# Designing a minibinder for an Undibacterium Dabb family protein

The target is a Dabb family protein from Undibacterium.

Target sequence: MLGHIAAFSHHVLFCLKRPDSSEDRAQLLAALHALAQIEVVRGMHISLPAAPGHDPVVDRNYDLSLLLFFDSIEDEKTYQSHALHQKFIQENAALLGSVRVFDSFSQNSN

Starting binder: MSEADKAIEKANKVLDDDSVSPKEKNAAMGYAISDYVTAKRKGDDDVRSKYVDLLKRILEKADPSLEVLVSDLRTLLENQ

In silico complex, binder last:
């Protein structure tokens, strides 16, 4: 990220149906890593809620986060239609209770 | 040779190949864990048992800073 900012970001916060299941969490974590093979993905950050519970402005109401960076909204559409993304949905959608998705255009200059 | 045997052979080649990017190795790890969990959920003990050694190799090679993944992987192997 030294001086280059991707034009578009796709941020998904996942809530599992069974958040205490190590099996479900391991499966979702592993499946998220496999998405890295999709060529249009310029950057990927897979994470867990980090903040301790003493700062109420920090939203910890999710189990896993996927943050993806793309060069354009068109590349994000290519990602959405990719066979690996379809496989991800088919194999893992039953694990999910809910998702929140935040798609954003960069306001940084390159 | 079964589909599981072919997939395990391919995964081991990727893990052993130092020229393969970390991104590609992470994807292979992901596929192996997903296949193990799928077999376990279906009650396919033959396929599940074939993946145990591969998952042990993945755990051995995993970045220890990925504490939750490492912990979950250990739990999967203990509860097989």
């Amino acid at each position: 990220m030294l001086g280059h900012i991707a034009a578009f970001s796709h941020h998904v916060l996942f809530c599992l149906k069974r958040p205490d299941s190590s099996e479900d969490r391991a499966q979702l974590l592993a499946a998220l890593h496999a998405l890295a093979q999709i060529e249009v993905v310029r950057g990927m950050h897979i994470s867990l809620p980090a903040a301790p519970g003493h700062d109420p402005v920090v939203d910890r109401n999710y189990d896993l986060s996927l943050l993806l960076f793309f060069d354009s909204i068109e590349d994000e559409k290519t990602y959405q239609s990719h066979a690996l993304h379809q496989k991800f949905i088919q194999e893992n959608a039953a694990l999910l209770g809910s998702v929140r998705v935040f798609d954003s255009f960069s306001q940084n200059s390159n | 040779m079964s589909e599981a045997d072919k997939a395990i052979e391919k995964a081991n080649k990727v893990l052993d190949d130092d020229s393969v990017s970390p991104k590609e190795k992470n994807a292979a790890m992901g596929y192996a864990i997903s296949d193990y969990v799928t077999a376990k959920r279906k009650g396919d003990d033959d396929v599940r048992s074939k993946y145990v050694d591969l998952l042990k190799r993945i755990l051995e090679k995993a970045d220890p800073s990925l504490e939750v993944l490492v912990s979950d992987l250990r739990t999967l192997l203990e509860n097989q």

All structures and binding effects here are computed estimates that only experiments could confirm.

## Round 1: T38I

Does the replacement T38I give the target a stronger partner than the starting binder? Yes, a stronger one is predicted. Thr38, on the binder's helix 2, has no lasting target contact, whereas isoleucine rests against target Glu91. Binder Lys40 also gains packing and a salt bridge with target Glu23. The larger, nonpolar side chain probably suits the hydrocarbon stem of Glu91. This variant becomes the incumbent, the design on which the next round builds.

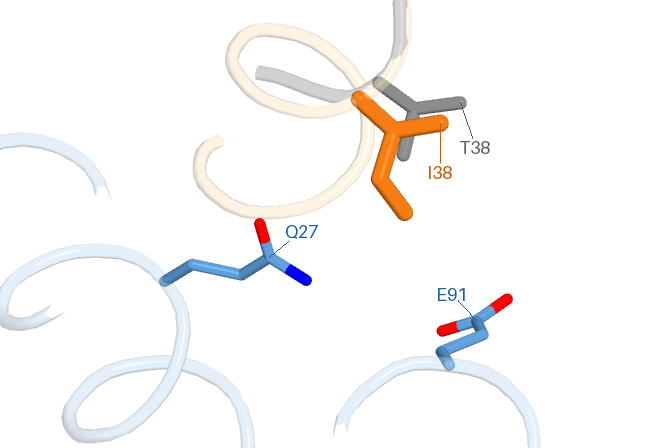
T38I beside target Gln27 and Glu91, with the old side chain gray, the new one orange and target residues blue. Throughout, dashed lines are the polar contacts of just the one model drawn; only those that persist from model to model count as bonds in the text.

## Round 2: K23M and I38V

The variant with K23M and I38V binds about as well as the incumbent: true or false? False; it is predicted to bind worse. Binder Lys23 had touched target Ala36 and hydrogen-bonded to its backbone, while binder Ile38 met target Glu91. The variant cannot be placed reliably. Methionine cannot donate that bond and valine has less reach, so either replacement could be responsible. Neither is kept.

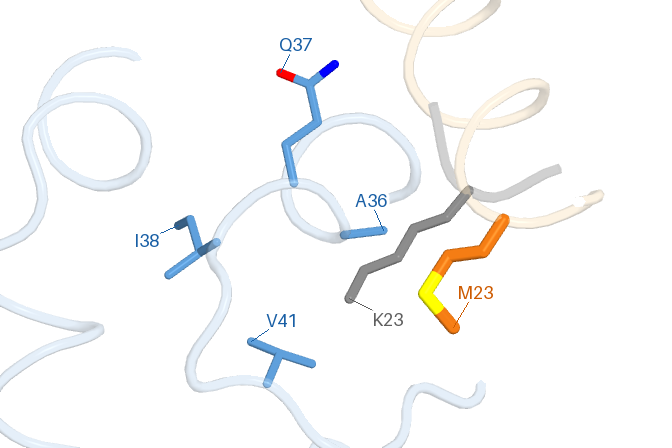
K23M near target Ala36, Gln37 and Val41.

## Round 3: L76E

Does the binder gain or lose affinity with L76E? It loses a great deal of predicted affinity, and the incumbent stays. Leu76, on the binder's helix 4, lies against target Glu23. No trustworthy pose emerges with glutamate, but repulsion between two neighboring negative charges is a likely explanation.

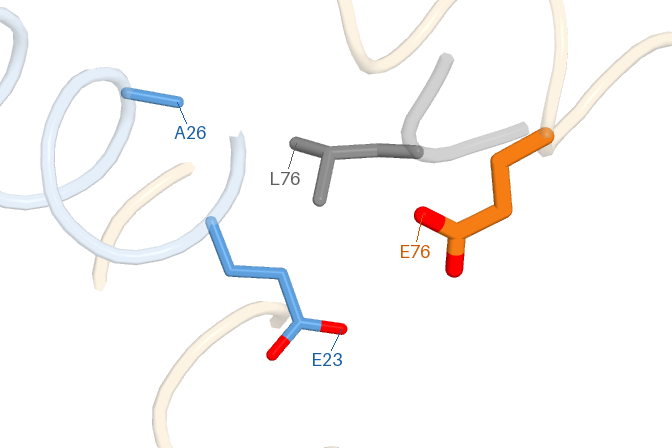
L76E overlaid on the earlier design's pose, with target Glu23 and Ala26.

## Round 4: L66M

Does L66M leave binding intact? Yes, predicted binding is essentially untouched. Leu66 sits in a binder loop without consistently touching the target, and the longer, flexible methionine reaches target His33. The added contact brings no evident benefit, for reasons the contacts alone do not reveal, so leucine stays.

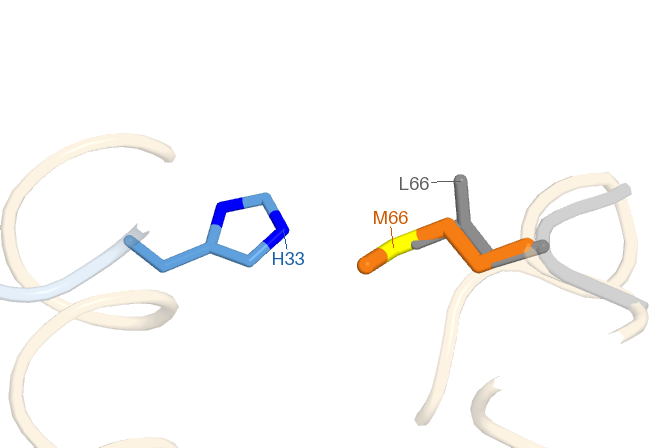
L66M beside target His33.

## Round 5: V37I

True or false: V37I makes the binder weaker? False; its computed binding barely shifts. On helix 2, binder Val37 nestles against target Glu23 and Gln27. Isoleucine keeps both and adds target Ala26, while binder Lys40 stops packing against Glu23. Gain and loss may cancel, and the incumbent keeps valine.

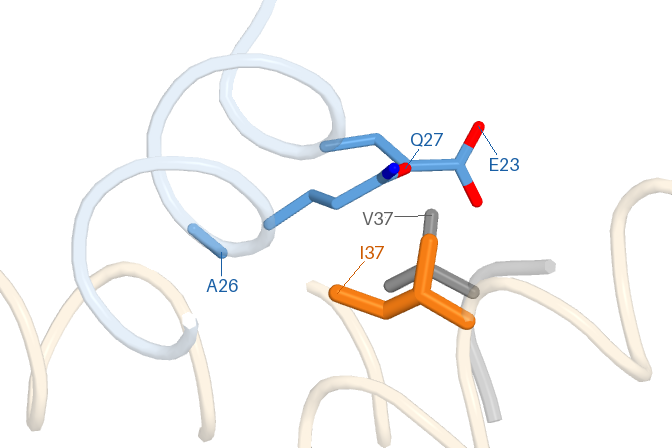
V37I among target Glu23, Ala26 and Gln27.

## Round 6: I38V and R41Y

Do I38V and R41Y together offer the target a stronger partner? No, a much weaker one is predicted, with no dependable pose. Arg41, on the binder's helix 2, forms a salt bridge with target Asp24 and a hydrogen bond with target Gln27, despite the like charge of target Arg18 nearby. Tyrosine cannot supply that salt bridge, and valine may fall short of target Glu91. Their effects cannot be separated, and both are dropped.

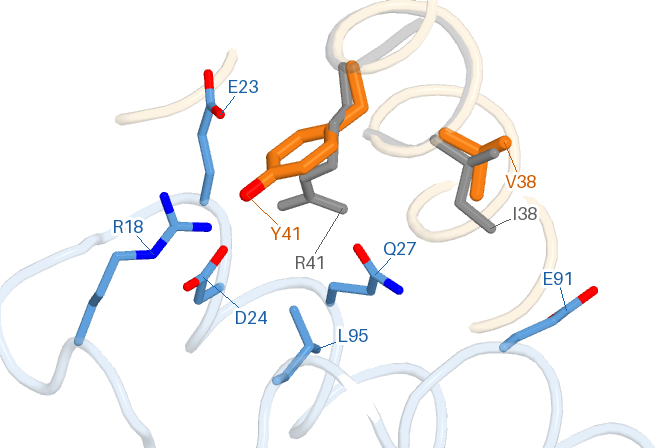
R41Y and I38V overlaid on the earlier pose, with target Arg18, Asp24, Gln27 and Glu91.

## Round 7: Y31W and L69Q

Is it true that the variant with Y31W and L69Q roughly matches the incumbent? No, its modelled binding is worse. Binder Trp31 preserves tyrosine's contacts with target Ala34 and Lys87 and its hydrogen bond to Gln37, and adds target Leu84. Binder Gln69, like leucine, meets target Leu29. Elsewhere, binder Ile38 gains target Gln27, but binder Asp72 and Thr75 lose target Ser22. A polar amide may suit Leu29 poorly, or the bulky ring may shift the binder. The incumbent stands.

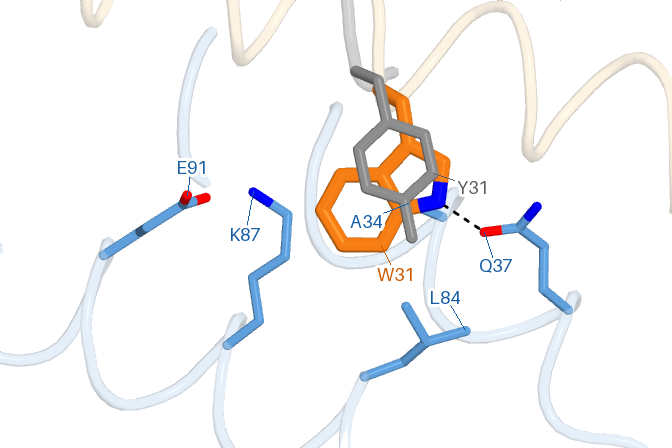
Y31W with target Ala34, Gln37, Leu84 and Lys87.

## Round 8: K23L and R41T

Is affinity gained or lost with K23L and R41T? It is predicted to fall sharply, so neither is retained. The variant has no credible placement on the target. Leucine cannot reproduce the hydrogen bond from binder Lys23 to the backbone of target Ala36, and short, neutral threonine cannot replace the salt bridge from binder Arg41 to target Asp24. Both losses may matter.

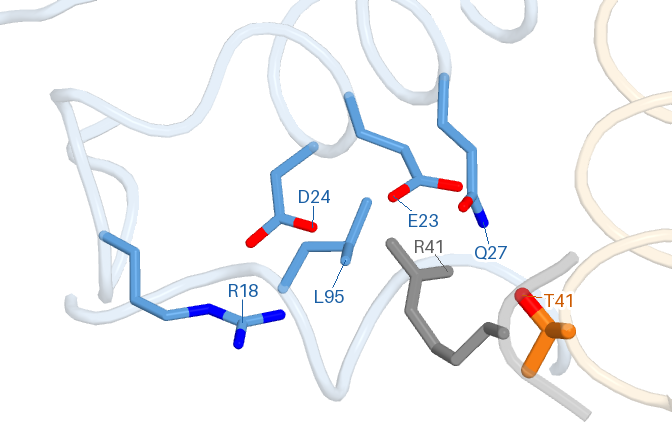
R41T with target Arg18, Glu23, Asp24 and Gln27.

## Round 9: D72T

Does binding survive D72T unharmed? No, predicted binding is severely impaired, and the pose becomes uncertain. On helix 4, binder Asp72 touches target Ser22 and Ala26 and forms a salt bridge with target Arg25. Threonine lacks the charge and is branched close to the backbone. Losing the charge pair is the likeliest cause, and aspartate stays.

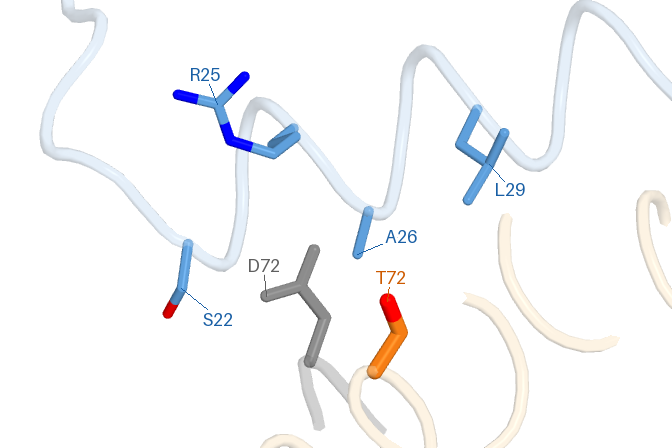
D72T with target Ser22, Arg25, Ala26 and Leu29.

## Round 10: Y31F and R41S

True or false: Y31F with R41S weakens the binder? True, it is predicted to be weaker, and its placement is unclear. Phenylalanine lacks the hydroxyl with which binder Tyr31 presumably bonds to target Gln37. Serine has neither the charge nor the reach that binder Arg41 offers target Asp24 and Gln27. Either could contribute, and the incumbent holds.

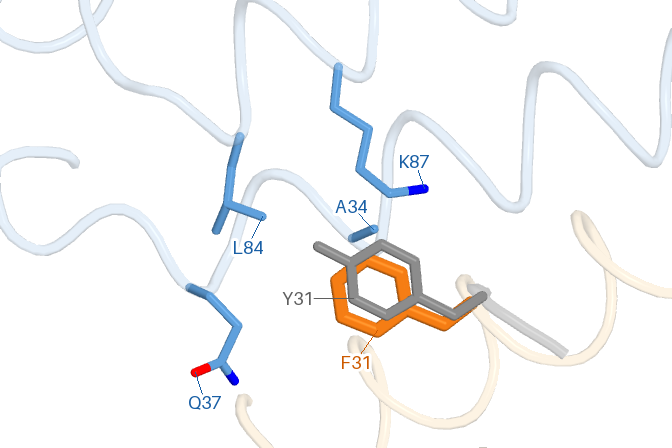
Y31F with target Ala34, Gln37, Leu84 and Lys87.

## Round 11: V68E

Would the target find a stronger partner in the V68E variant? No, a far weaker one is predicted, without a settled pose. Binder Val68, on helix 4, fits against target Arg25 and Leu48. Glutamate might seem a good match for arginine, but this spot probably needs a compact nonpolar group against the leucine and the arginine's stem. Valine remains.

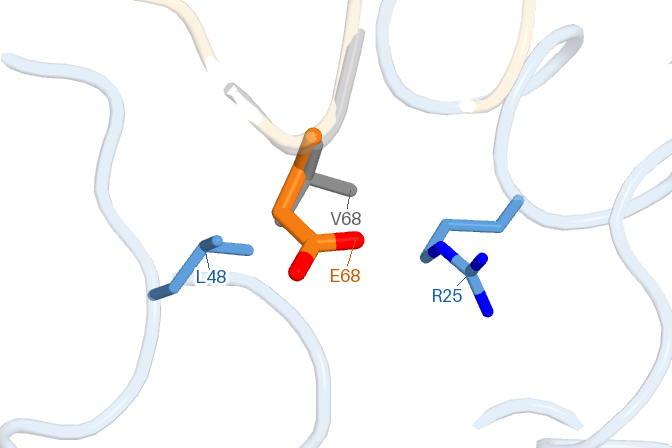
V68E beside target Arg25 and Leu48.

## Round 12: Y31M and V37I

The variant with Y31M and V37I binds about as well as the incumbent: true or false? False; it is predicted to bind far better, and becomes the incumbent. Binder Met31 keeps target Ala34 but gives up tyrosine's contact with target Lys87 and its hydrogen bond to Gln37. Binder Ile37 again adds target Ala26.

Binder Asp35 now forms a salt bridge with Lys87, though it also nears the negative target Glu91, and binder Ile38 gains target Gln27. Binder Lys23 loses its hydrogen bond, and binder Lys40 and Thr75 lose packing against target Glu23 and Ser22, respectively. Since V37I alone made little difference, the gain points to Y31M, by itself or in concert with Ile37. Removing the ring may free Lys87 to pair with Asp35.

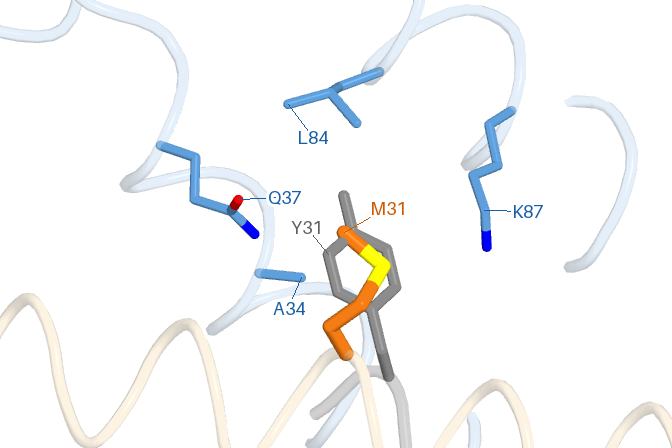
Y31M with target Ala34, Gln37, Leu84 and Lys87.

## Round 13: V68P and L69N

Do V68P and L69N raise or lower affinity? They lower computed affinity greatly and are discarded. Binder Val68 touches target Arg25, Leu29 and Leu48, whereas proline holds no lasting contact. Binder Asn69 still meets Leu29, but binder Asp72 loses target Ala26. New contacts from binder Ala27 to target Ala36 and Gln37, and from binder Ser34 to target Ala30, do not compensate. Proline may distort helix 4, and asparagine is probably too polar for its neighbor.

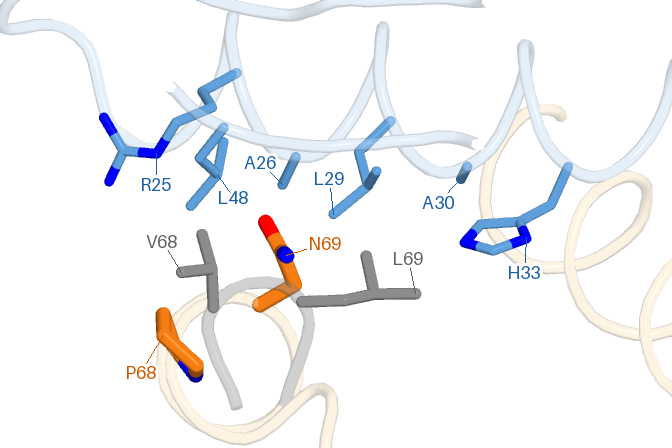
L69N and V68P with target Arg25, Leu29, His33 and Leu48.

## Round 14: I37P and I38K

Do I37P and I38K leave binding intact? No, modelled binding suffers badly, and no reliable pose remains. The two binder isoleucines together cover target Glu23, Ala26, Gln27 and Glu91. Proline lacks the backbone hydrogen that a helix needs and may disrupt helix 2. Lysine could in principle pair with Glu91, but sacrifices branched nonpolar packing. Both isoleucines stay.

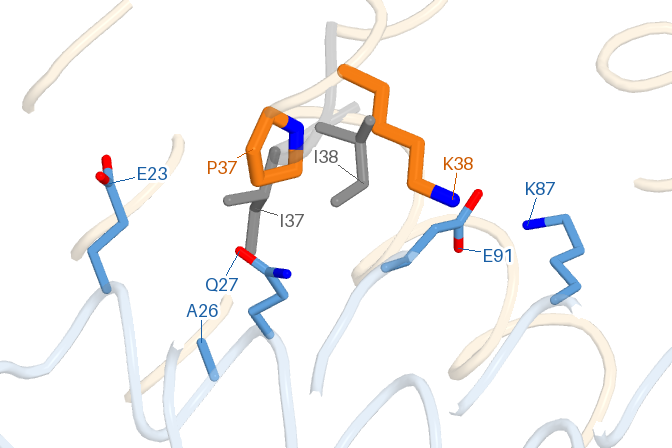
I37P and I38K overlaid on the earlier pose, with target Glu23, Ala26, Gln27 and Glu91.

## Round 15: I37R and R41H

True or false: I37R with R41H makes a weaker binder? True, a much weaker one is predicted, with its position in doubt. In the incumbent, binder Arg41 forms salt bridges with both target Glu23 and Asp24, which a shorter, mostly neutral histidine is unlikely to maintain. Arginine at binder position 37 supplies a charge nearby, but may crowd the spot where isoleucine meets target Ala26 and Gln27. The pair is set aside.

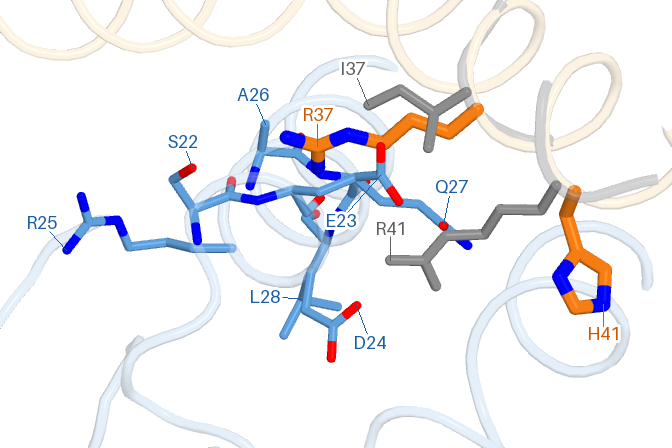
R41H and I37R overlaid on the earlier pose, with target Glu23, Asp24, Ala26 and Gln27.

## Round 16: E24K and L69M

Do E24K and L69M give the target a stronger partner? Yes, predicted binding improves, and both join the incumbent. Binder Glu24 had no stable contact, and lysine only grazes target Glu39. Binder Met69 brushes target Leu29 and His33, where leucine sat against Leu29. Meanwhile, binder Ala27 gains target Ala34 and Ala36, and its backbone hydrogen-bonds to target Gln37, while binder Asp72 loses target Ser22. A better charge match or a subtle reseating may help, but neither replacement can take sole credit.

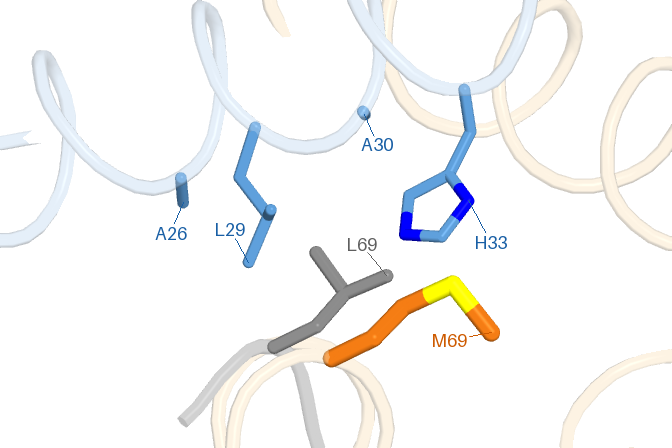
L69M with target Ala26, Leu29, Ala30 and His33.

## Round 17: K23Y and A27H

Is it true that K23Y with A27H binds about as well as the incumbent? No, it is predicted to bind far worse. Binder Lys23 touches target Ala36 and now hydrogen-bonds to the backbone of target Val41, whereas tyrosine merely skims target Met44. Binder His27 contacts target His33 and Ala36 and bonds to the His33 backbone, but loses alanine's hold on target Ala34 and Gln37. The rings may be too bulky for this close approach, and neither is adopted.

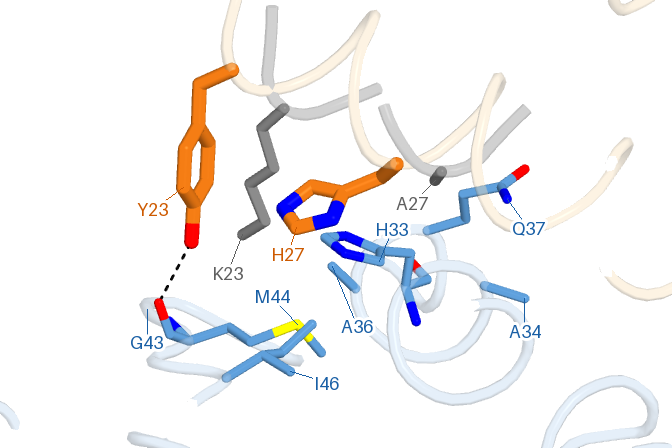
A27H and K23Y with target His33, Ala34, Ala36, Gln37 and Met44.

## Round 18: R41L

Does the R41L variant gain or lose affinity? It loses heavily in the prediction and cannot be placed with confidence. Leucine can form neither binder Arg41's salt bridges to target Glu23 and Asp24 nor its hydrogen bond to target Gln27. Because this replacement comes alone, it supports the inference that losing arginine also hurt the paired variants. The incumbent is unchanged.

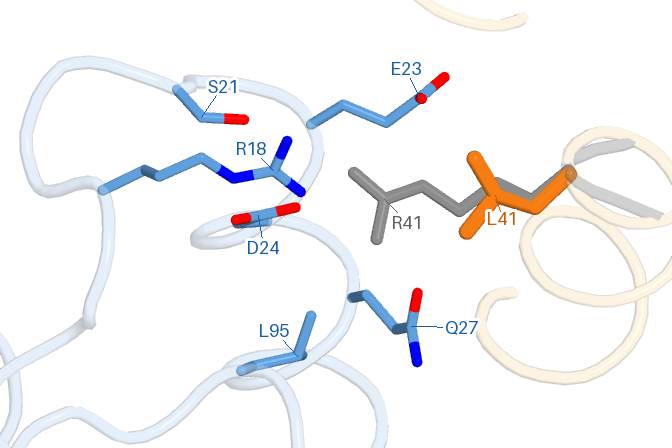
R41L overlaid on the earlier pose, with target Arg18, Glu23, Asp24 and Gln27.

## What the predictions favor

The best design carries E24K, Y31M, V37I, T38I and L69M. It is predicted to bind far better than the start, with a confidently modelled interface.

Final binder: MSEADKAIEKANKVLDDDSVSPKKKNAAMGMAISDYIIAKRKGDDDVRSKYVDLLKRILEKADPSLEVMVSDLRTLLENQ

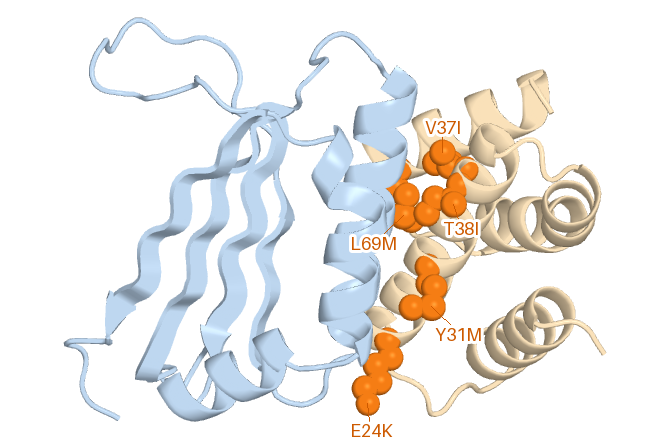
The whole final complex, with the target pale blue, the binder pale orange and side chains that differ from the start as orange spheres.

The predictions favor a binder whose helices 2 and 4 combine charge pairs with nonpolar packing. Binder Arg41 should face target Glu23 and Asp24, and binder Asp72 should face target Arg25. Binder Lys40 and Asp35 add salt bridges to target Glu23 and Lys87, respectively, though neither is tested directly.

For packing, the favored binder residues are isoleucine at 38, valine or isoleucine at 37, methionine rather than an aromatic ring at 31, and valine at 68. Paired replacements suggest, less firmly, lysines at 23 and 24, a small alanine at 27 and a nonpolar side chain at 69.

The predictions argue against removing the charge at binder position 41 or 72, and against glutamate at 68 or 76. Prolines in the contacting helices and bulky rings at 23 and 27 also look unfavorable, although that evidence comes only from pairs.